Reshaping a nanobody against the Toprim domain of RecR

The nanobody in this study covered a patch of helices and adjoining loops on the Toprim domain of RecR, a recombination protein from Clostridium perfringens. The surface mixed hydrophobic side chains with charged ones and stretches of accessible backbone. All structures here were predicted, and each outcome reflects an interface score computed from them rather than a measurement.

Target sequence: DIICVVEQPKDIMTMEKVKEFNGLYHVLHGTISPMQGRGPQDIRIRELVARMSGDVKEVIVATNPTIEGEATAMYISKILKPLDVKVTRIAAGIP

Starting nanobody: QVQLQESGGGLVQPGGSLRLSCAASGSIFGLDLAGWYRQVPGKERELVATIFDDRPLKFADSARGRFTISRGNAKNTVYLQMNNLKPEDTAVYYCWSISVDTMDDDTWGQGTQVTVSS

Computed backbone of the complex, before any changes:
Amino acid sequence: DIICVVEQPKDIMTMEKVKEFNGLYHVLHGTISPMQGRGPQDIRIRELVARMSGDVKEVIVATNPTIEGEATAMYISKILKPLDVKVTRIAAGIP
Amino acid sequence: QVQLQESGGGLVQPGGSLRLSCAASGSIFGLDLAGWYRQVPGKERELVATIFDDRPLKFADSARGRFTISRGNAKNTVYLQMNNLKPEDTAVYYCWSISVDTMDDDTWGQGTQVTVSS
């Protein structure tokens, strides 16, 4: 299966209207932001990792194309790489 | 910084069993997400099994039903129980771990040789 990772719940609606994605979503409720002191423990990264069962074949990281969104995407790619999960980057919010 | 050391490898006959151990030393914060890869010389490494906290996540198809993965009581050790071993399981087995609560890089052990003779 495929899981699409977004920053906020509202991003799901954007993805379904524009990208026609029909898979599952994971909402982080934030981004990694060193400037604001937010690390992986402050957003739903652990919950994402817990969902990486053998049925998940691909994760689409659809955080926004901002410094924080890209940093979050890079981190997710790093932690999922050892799990043999395909990680794809798509910028959320771009119509 | 977490350092990982594998042990428990060795020579075993087909059908036998081995239990690999991966012990963390130094800083104890690095074993949230952990697992085992194996590599036959000249080939790419392959995932064998992964564990997150106390829950196994993934197994290679070749390991499913024969291998189990678990943690020790203090969560500073990860075990791979390998049963019904086959010559095809011969490889160097590497432990790895990454913390999901920090920005630290993953950590890999130096590997332990498993040889299934036939």
């Amino acid at each position: 299966d495929i899981i699409c990772v977004v920053e906020q719940p509202k991003d799901i609606m954007t993805m379904e209207k524009v990208k026609e994605f029909n898979g599952l979503y994971h909402v982080l409720h934030g981004t990694i932001s060193p400037m604001q002191g937010r690390g992986p423990q402050d957003i739903r990264i652990r919950e994402l990792v817990a969902r990486m069962s053998g049925d998940v074949k691909e994760v689409i990281v659809a955080t926004n194309p901002t410094i924080e969104g890209e940093a979050t995407a890079m981190y997710i790619s790093k932690i999922l790489k050892p799990l043999d999960v395909k990680v794809t980057r798509i910028a959320a919010g771009i119509p | 910084q977490v350092q990982l050391q594998e042990s428990g490898g060795g020579l075993v006959q087909p059908g036998g069993s081995l239990r690999l151990s991966c012990a963390a030393s130094g800083s104890i914060f690095g074993l949230d997400l952990a697992g085992w890869y194996r590599q036959v010389p000249g080939k790419e490494r392959e995932l064998v099994a992964t564990i997150f906290d106390d829950r196994p996540l993934k197994f290679a198809d070749s390991a499913r039903g024969r291998f189990t993965i678990s943690r020790g009581n203090a969560k500073n050790t990860v075990y791979l129980q390998m049963n019904n071993l086959k010559p095809e399981d011969t490889a160097v087995y590497y432990c790895w771990s990454i913390s999901v609560d920090t920005m630290d890089d993953d950590t890999w052990g130096q590997g332990t040789q498993v040889t299934v003779s036939s």

Residues are numbered sequentially along each chain, not by an antibody scheme. At the start, the binder's CDR1 and CDR2 loops met the target around R46, V49 and L83, its framework lay against target residues P82 to D84, and CDR3 reached across to the target's Y75 and K78. Each round made replacements in the reference, the best design so far, and was compared with it.

Round 1 tried T50D/W96M, and the modelled interface deteriorated sharply. Binder position 50 still touched target L83, but now with a carboxylate against a hydrophobic side chain. The binder's W96 had covered target P82 and L83, whereas methionine reached only P82. Burying a charge or losing the broad ring could each have been costly.

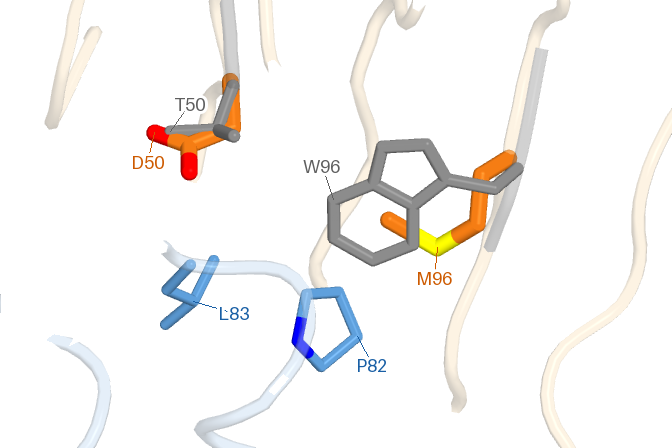
W96M and T50D beside target P82 and L83, with old side chains gray, new ones orange and target residues blue. Each close-up shows one of several predicted models, with close polar atoms joined by dashes; the text follows the consensus of the predictions, so the two can differ.

Round 2 introduced K58N/W96P, with a strongly negative predicted effect. Binder K58 had rested against target S53 and G54 and hydrogen-bonded to the backbone of L83. The variant could not be placed reliably, so its contacts were unknown. Asparagine has less reach than lysine, and proline removes the ring at 96 while constraining the backbone, so both were plausible causes.

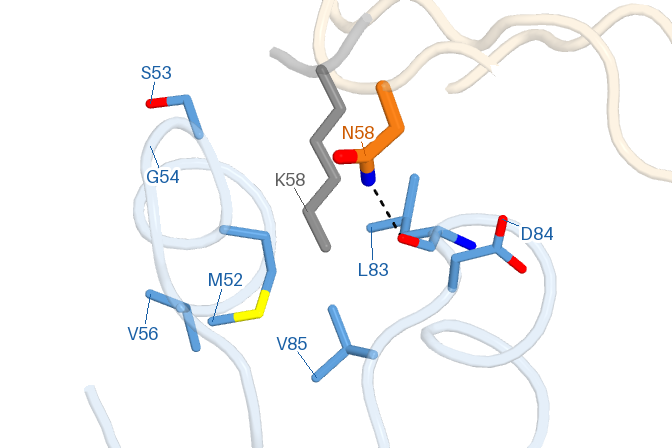
K58N with target M52, S53, G54, V56 and L83 to V85.

In round 3, K58F/S99M was inferior by the score. Binder F58 lay against target D84, lacking a side-chain donor for lysine's hydrogen bond. M99 kept the binder's backbone hydrogen bond to target Y75. Nearby contacts shifted too: binder L33 left target V49 and L83, and the bond to the target's P82 backbone passed from binder Y37 to T50. The aromatic ring may have unsettled this side of the interface.

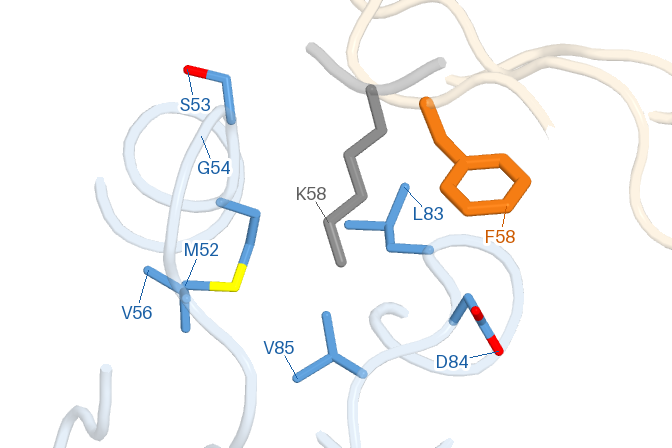
K58F among target residues including S53, G54, L83 and D84.

Round 4 brought D32L/D104S, and the modelled interface deteriorated. Leucine gave up binder D32's salt bridge to target R46, and binder D53 lost its bridge to the same arginine. Binder S104 only grazed target K78, which the backbone of D104 had hydrogen-bonded. The losses may have added up, but none could be blamed individually.

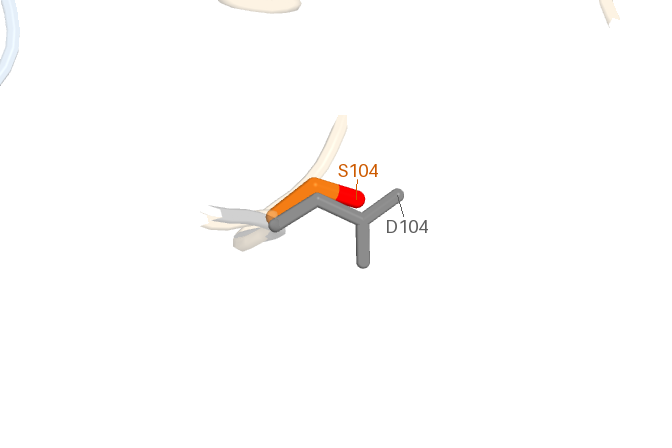
D104S on the binder, with no target residue near enough to draw.

The predicted effect of F52D/D105I in round 5 was strongly negative. Binder F52 had lain across target R46, V49 and A50, while binder D105 had formed a salt bridge with target K78. No dependable arrangement emerged for the variant. A small, charged aspartate probably made a poor substitute for a ring on that largely nonpolar helix surface, although the other replacement may have contributed.

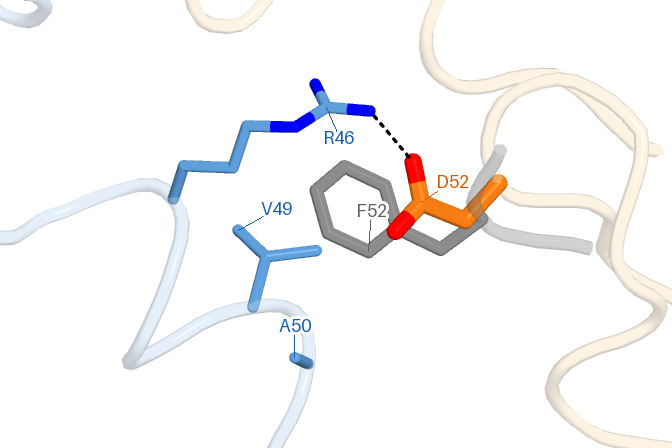
F52D beside target R46, V49 and A50.

Round 6 tested L33V/D101W, which scored as inferior. The shorter valine at binder position 33 scarcely reached target V49 and L83. Tryptophan at 101 lay against target Q41 and R46 but could not reproduce aspartate's salt bridge to R46. A new hydrogen bond from binder K58 to the target's S53 backbone apparently did not compensate. The starting design was still the reference.

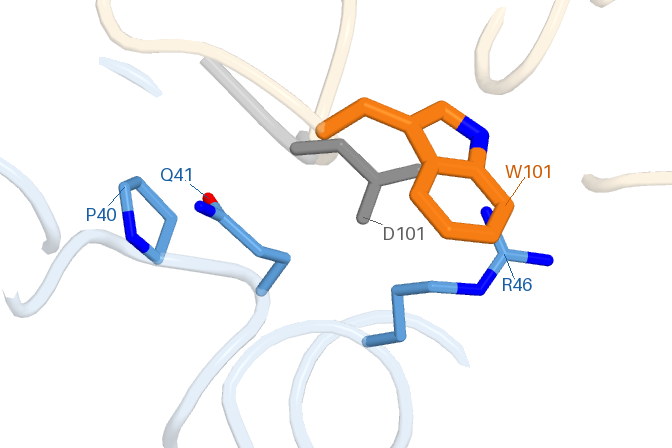
D101W with target P40, Q41 and R46.

With D32N/K58R in round 7, the modelled interface improved. Where lysine had hydrogen-bonded to the backbone of target L83, binder R58 bonded to the backbones of target M52, S53, V56, L83 and D84. Arginine's flat guanidinium group can donate hydrogen bonds in several directions, which suits a cluster of backbone carbonyls. Binder N32, meanwhile, lost the salt bridge to target R46. The contacts suggested arginine as the source of the gain, but neither replacement was tested alone. Both were carried forward.

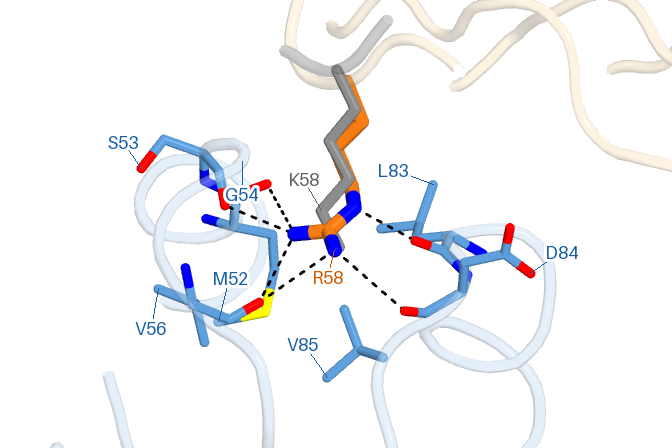
K58R with target M52, S53, G54, V56 and L83 to V85.

Round 8 made R58V/V100F, and the result was far inferior by the score. There was no trustworthy model of the complex to inspect. Valine at binder position 58 could not supply arginine's side-chain hydrogen bonds. Binder V100 had nestled against target R46, V49 and I79, where phenylalanine may have been too bulky.

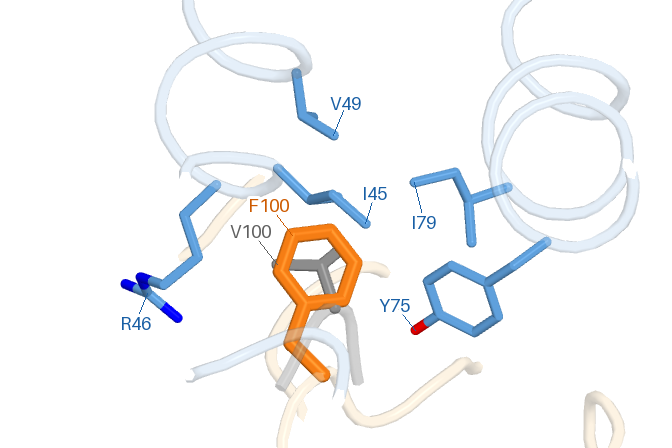
V100F among target I45, R46, V49, Y75 and I79.

In round 9, I98Y/M103V had a negative predicted effect. Binder Y98 touched target K78 as well as I79. Binder V103 kept methionine's contacts with target P40, Y75 and K78 but no longer reached target I32, and the backbone of binder S99 lost its bond to target Y75. A long, flexible side chain may have fitted position 103 better, or tyrosine may have disturbed the loop.

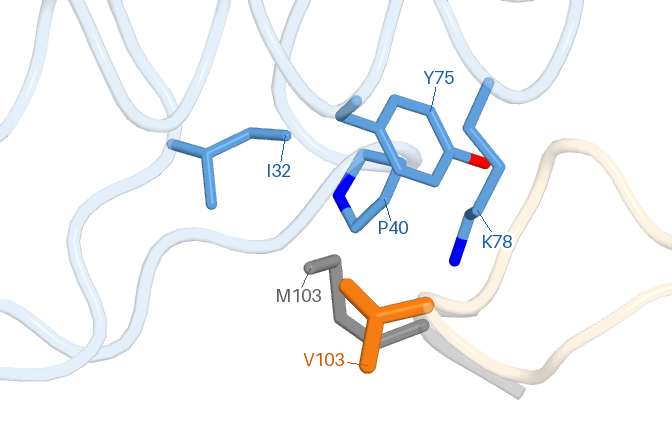
M103V beside target I32, P40, Y75 and K78.

Round 10 paired L33N/D106V and proved superior by the score. Binder position 33 traded hydrophobic contact with target V49 and L83 for a hydrogen bond to the backbone of target I79. Position 106 had no lasting contact before or after. Elsewhere, binder L47 left target L83, and binder V100 lost its backbone bond to target Y75. The new hydrogen bond may have helped, though the contacts did not fully explain the gain. Both replacements joined the reference.

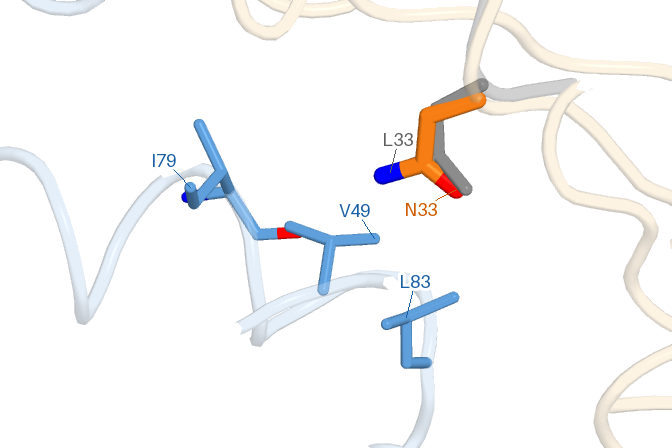
L33N with target V49, I79 and L83.

Round 11 tried F29V/G30D, and the modelled interface was essentially unchanged. Neither CDR1 position engaged the target consistently in either form, which probably explained the tolerance. Binder L57 picked up a contact with target M52, while binder D104 lost its backbone bond to target K78. The reference was kept.

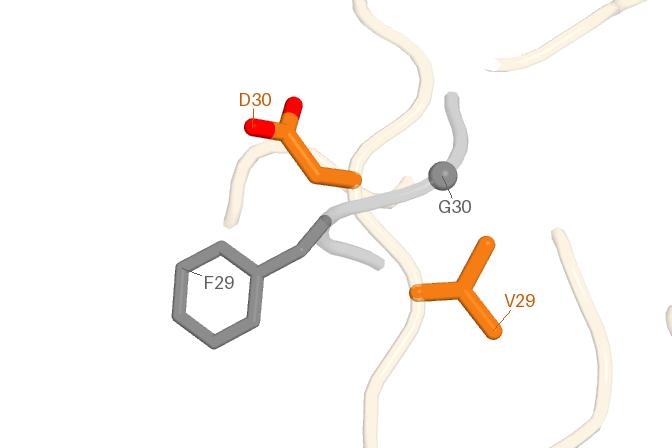
F29V and G30D, with the old binder laid onto the new pose and no target residue near enough to draw.

The predicted effect of N32Y/D53Y in round 12 was about neutral. Binder Y32 made no stable contact, and Y53 leaned on target R46 in place of the salt bridge. An aromatic ring can lie favorably along arginine, which may have offset the lost charge pairing. Binder D101 gained contact with target Q41, and binder N33 lost its bond to target I79, suggesting that this bond was dispensable. Neither tyrosine was retained.

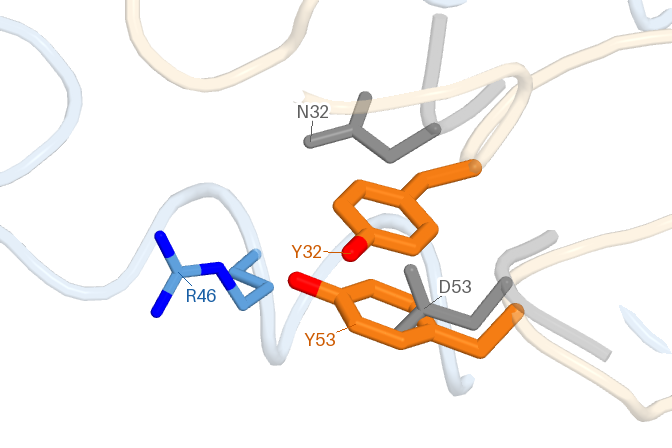
D53Y and N32Y with target R46.

Round 13, I28T/R55T, came out roughly level by the score. Binder position 28 had no persistent contact with either side chain. Threonine at 55 dropped arginine's hydrogen bond to the backbone of target A50, so that bond seemed to contribute little. The reference stayed as it was.

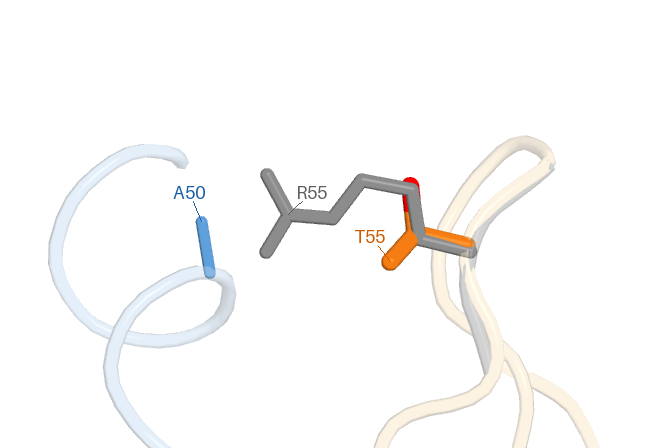
R55T beside target A50.

Round 14 combined F52D/V100F, and the modelled interface deteriorated severely. In the reference, binder F52 and V100 both pressed against target R46 and V49, with F52 also covering A50. The variant had no reliable placement. Each replacement had already appeared in a similarly poor pair, consistent with this patch disfavoring charge at 52 or bulk at 100, but their effects remained unseparated.

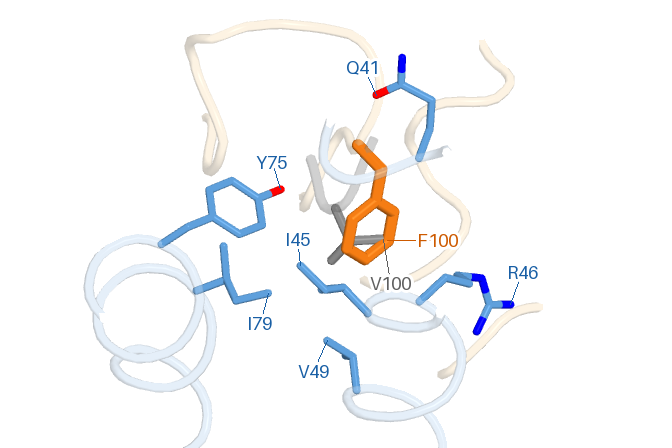
V100F among target Q41, I45, R46, V49, Y75 and I79.

In round 15, N32D/D105Y was far inferior by the score. Binder D32 regained its salt bridge to target R46, and Y105 settled against target K78, which D105 had only brushed in the reference. Other packing was gained too, but binder N33 lost its bond to target I79, binder I98 left target K78, and binder S99 lost its bond to target Y75. Tyrosine may have displaced CDR3, although the contacts did not clearly account for so large a drop.

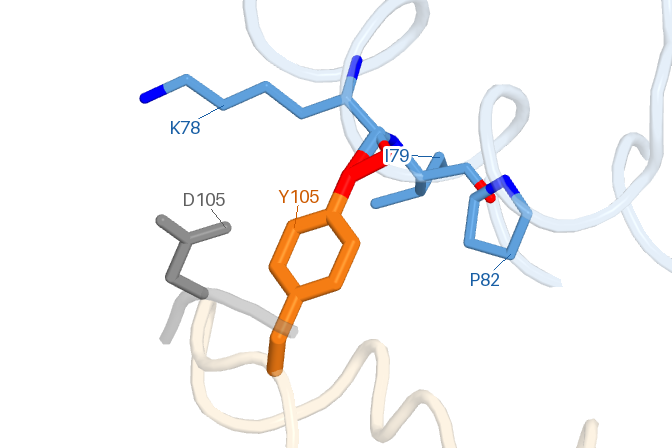
D105Y with target K78, I79 and P82.

Round 16 introduced N32L/F52I, and the predicted effect was strongly negative. Binder N32 had hardly touched target R46, whereas F52 had spanned target R46, V49 and A50. The new complex was too uncertain to read contacts from. Since isoleucine is also hydrophobic, the flat shape of phenylalanine may have mattered, though leucine at 32 had also featured in an inferior design in round 4.

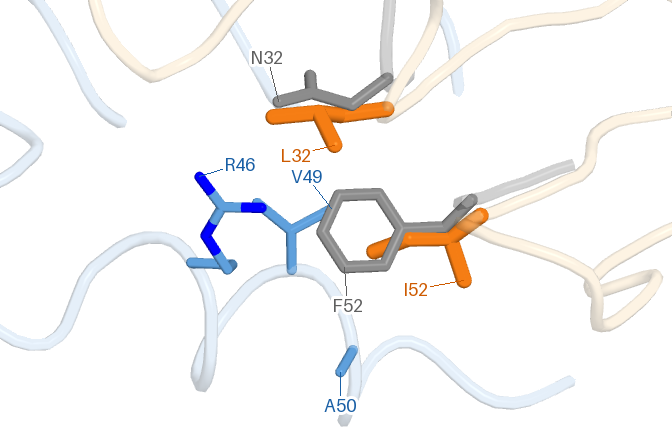
F52I and N32L beside target R46, V49 and A50.

The best design overall was the one from round 10, carrying D32N/L33N/K58R/D106V. It was far superior to the start by the score, and its interface was predicted with confidence.

Final nanobody: QVQLQESGGGLVQPGGSLRLSCAASGSIFGLNNAGWYRQVPGKERELVATIFDDRPLRFADSARGRFTISRGNAKNTVYLQMNNLKPEDTAVYYCWSISVDTMDDVTWGQGTQVTVSS

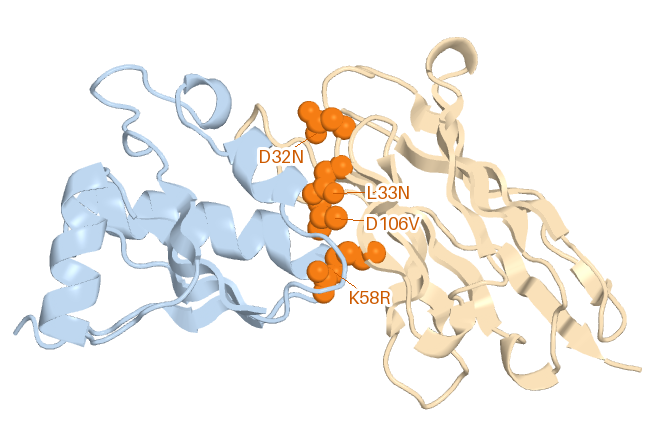
The final complex, with the target pale blue, the binder pale orange and side chains that differ from the start as orange spheres.

Because the replacements came in pairs, the preferences at single positions remain inferences. The predictions favored a hydrophobic center, with the binder's aromatic F52 on target R46, V49 and A50, a compact V100 next to it, and binder W96 over target P82 and L83. At binder position 58 they favored arginine, a long hydrogen-bond donor able to reach the target backbone around both S53 and L83. The best design also had asparagine at binder positions 32 and 33, paired binder D101 with target R46, and kept I98 and M103 in a CDR3 whose backbone bonded to target Y75 and K78.

Binder positions 28 to 30, 53 and 55 tolerated the replacements tried. The predictions went against designs that put aspartate at binder position 50 or 52, removed the ring at 52 or 96, placed an uncharged residue at 58, or added aromatic bulk at 98, 100, 101 or 105.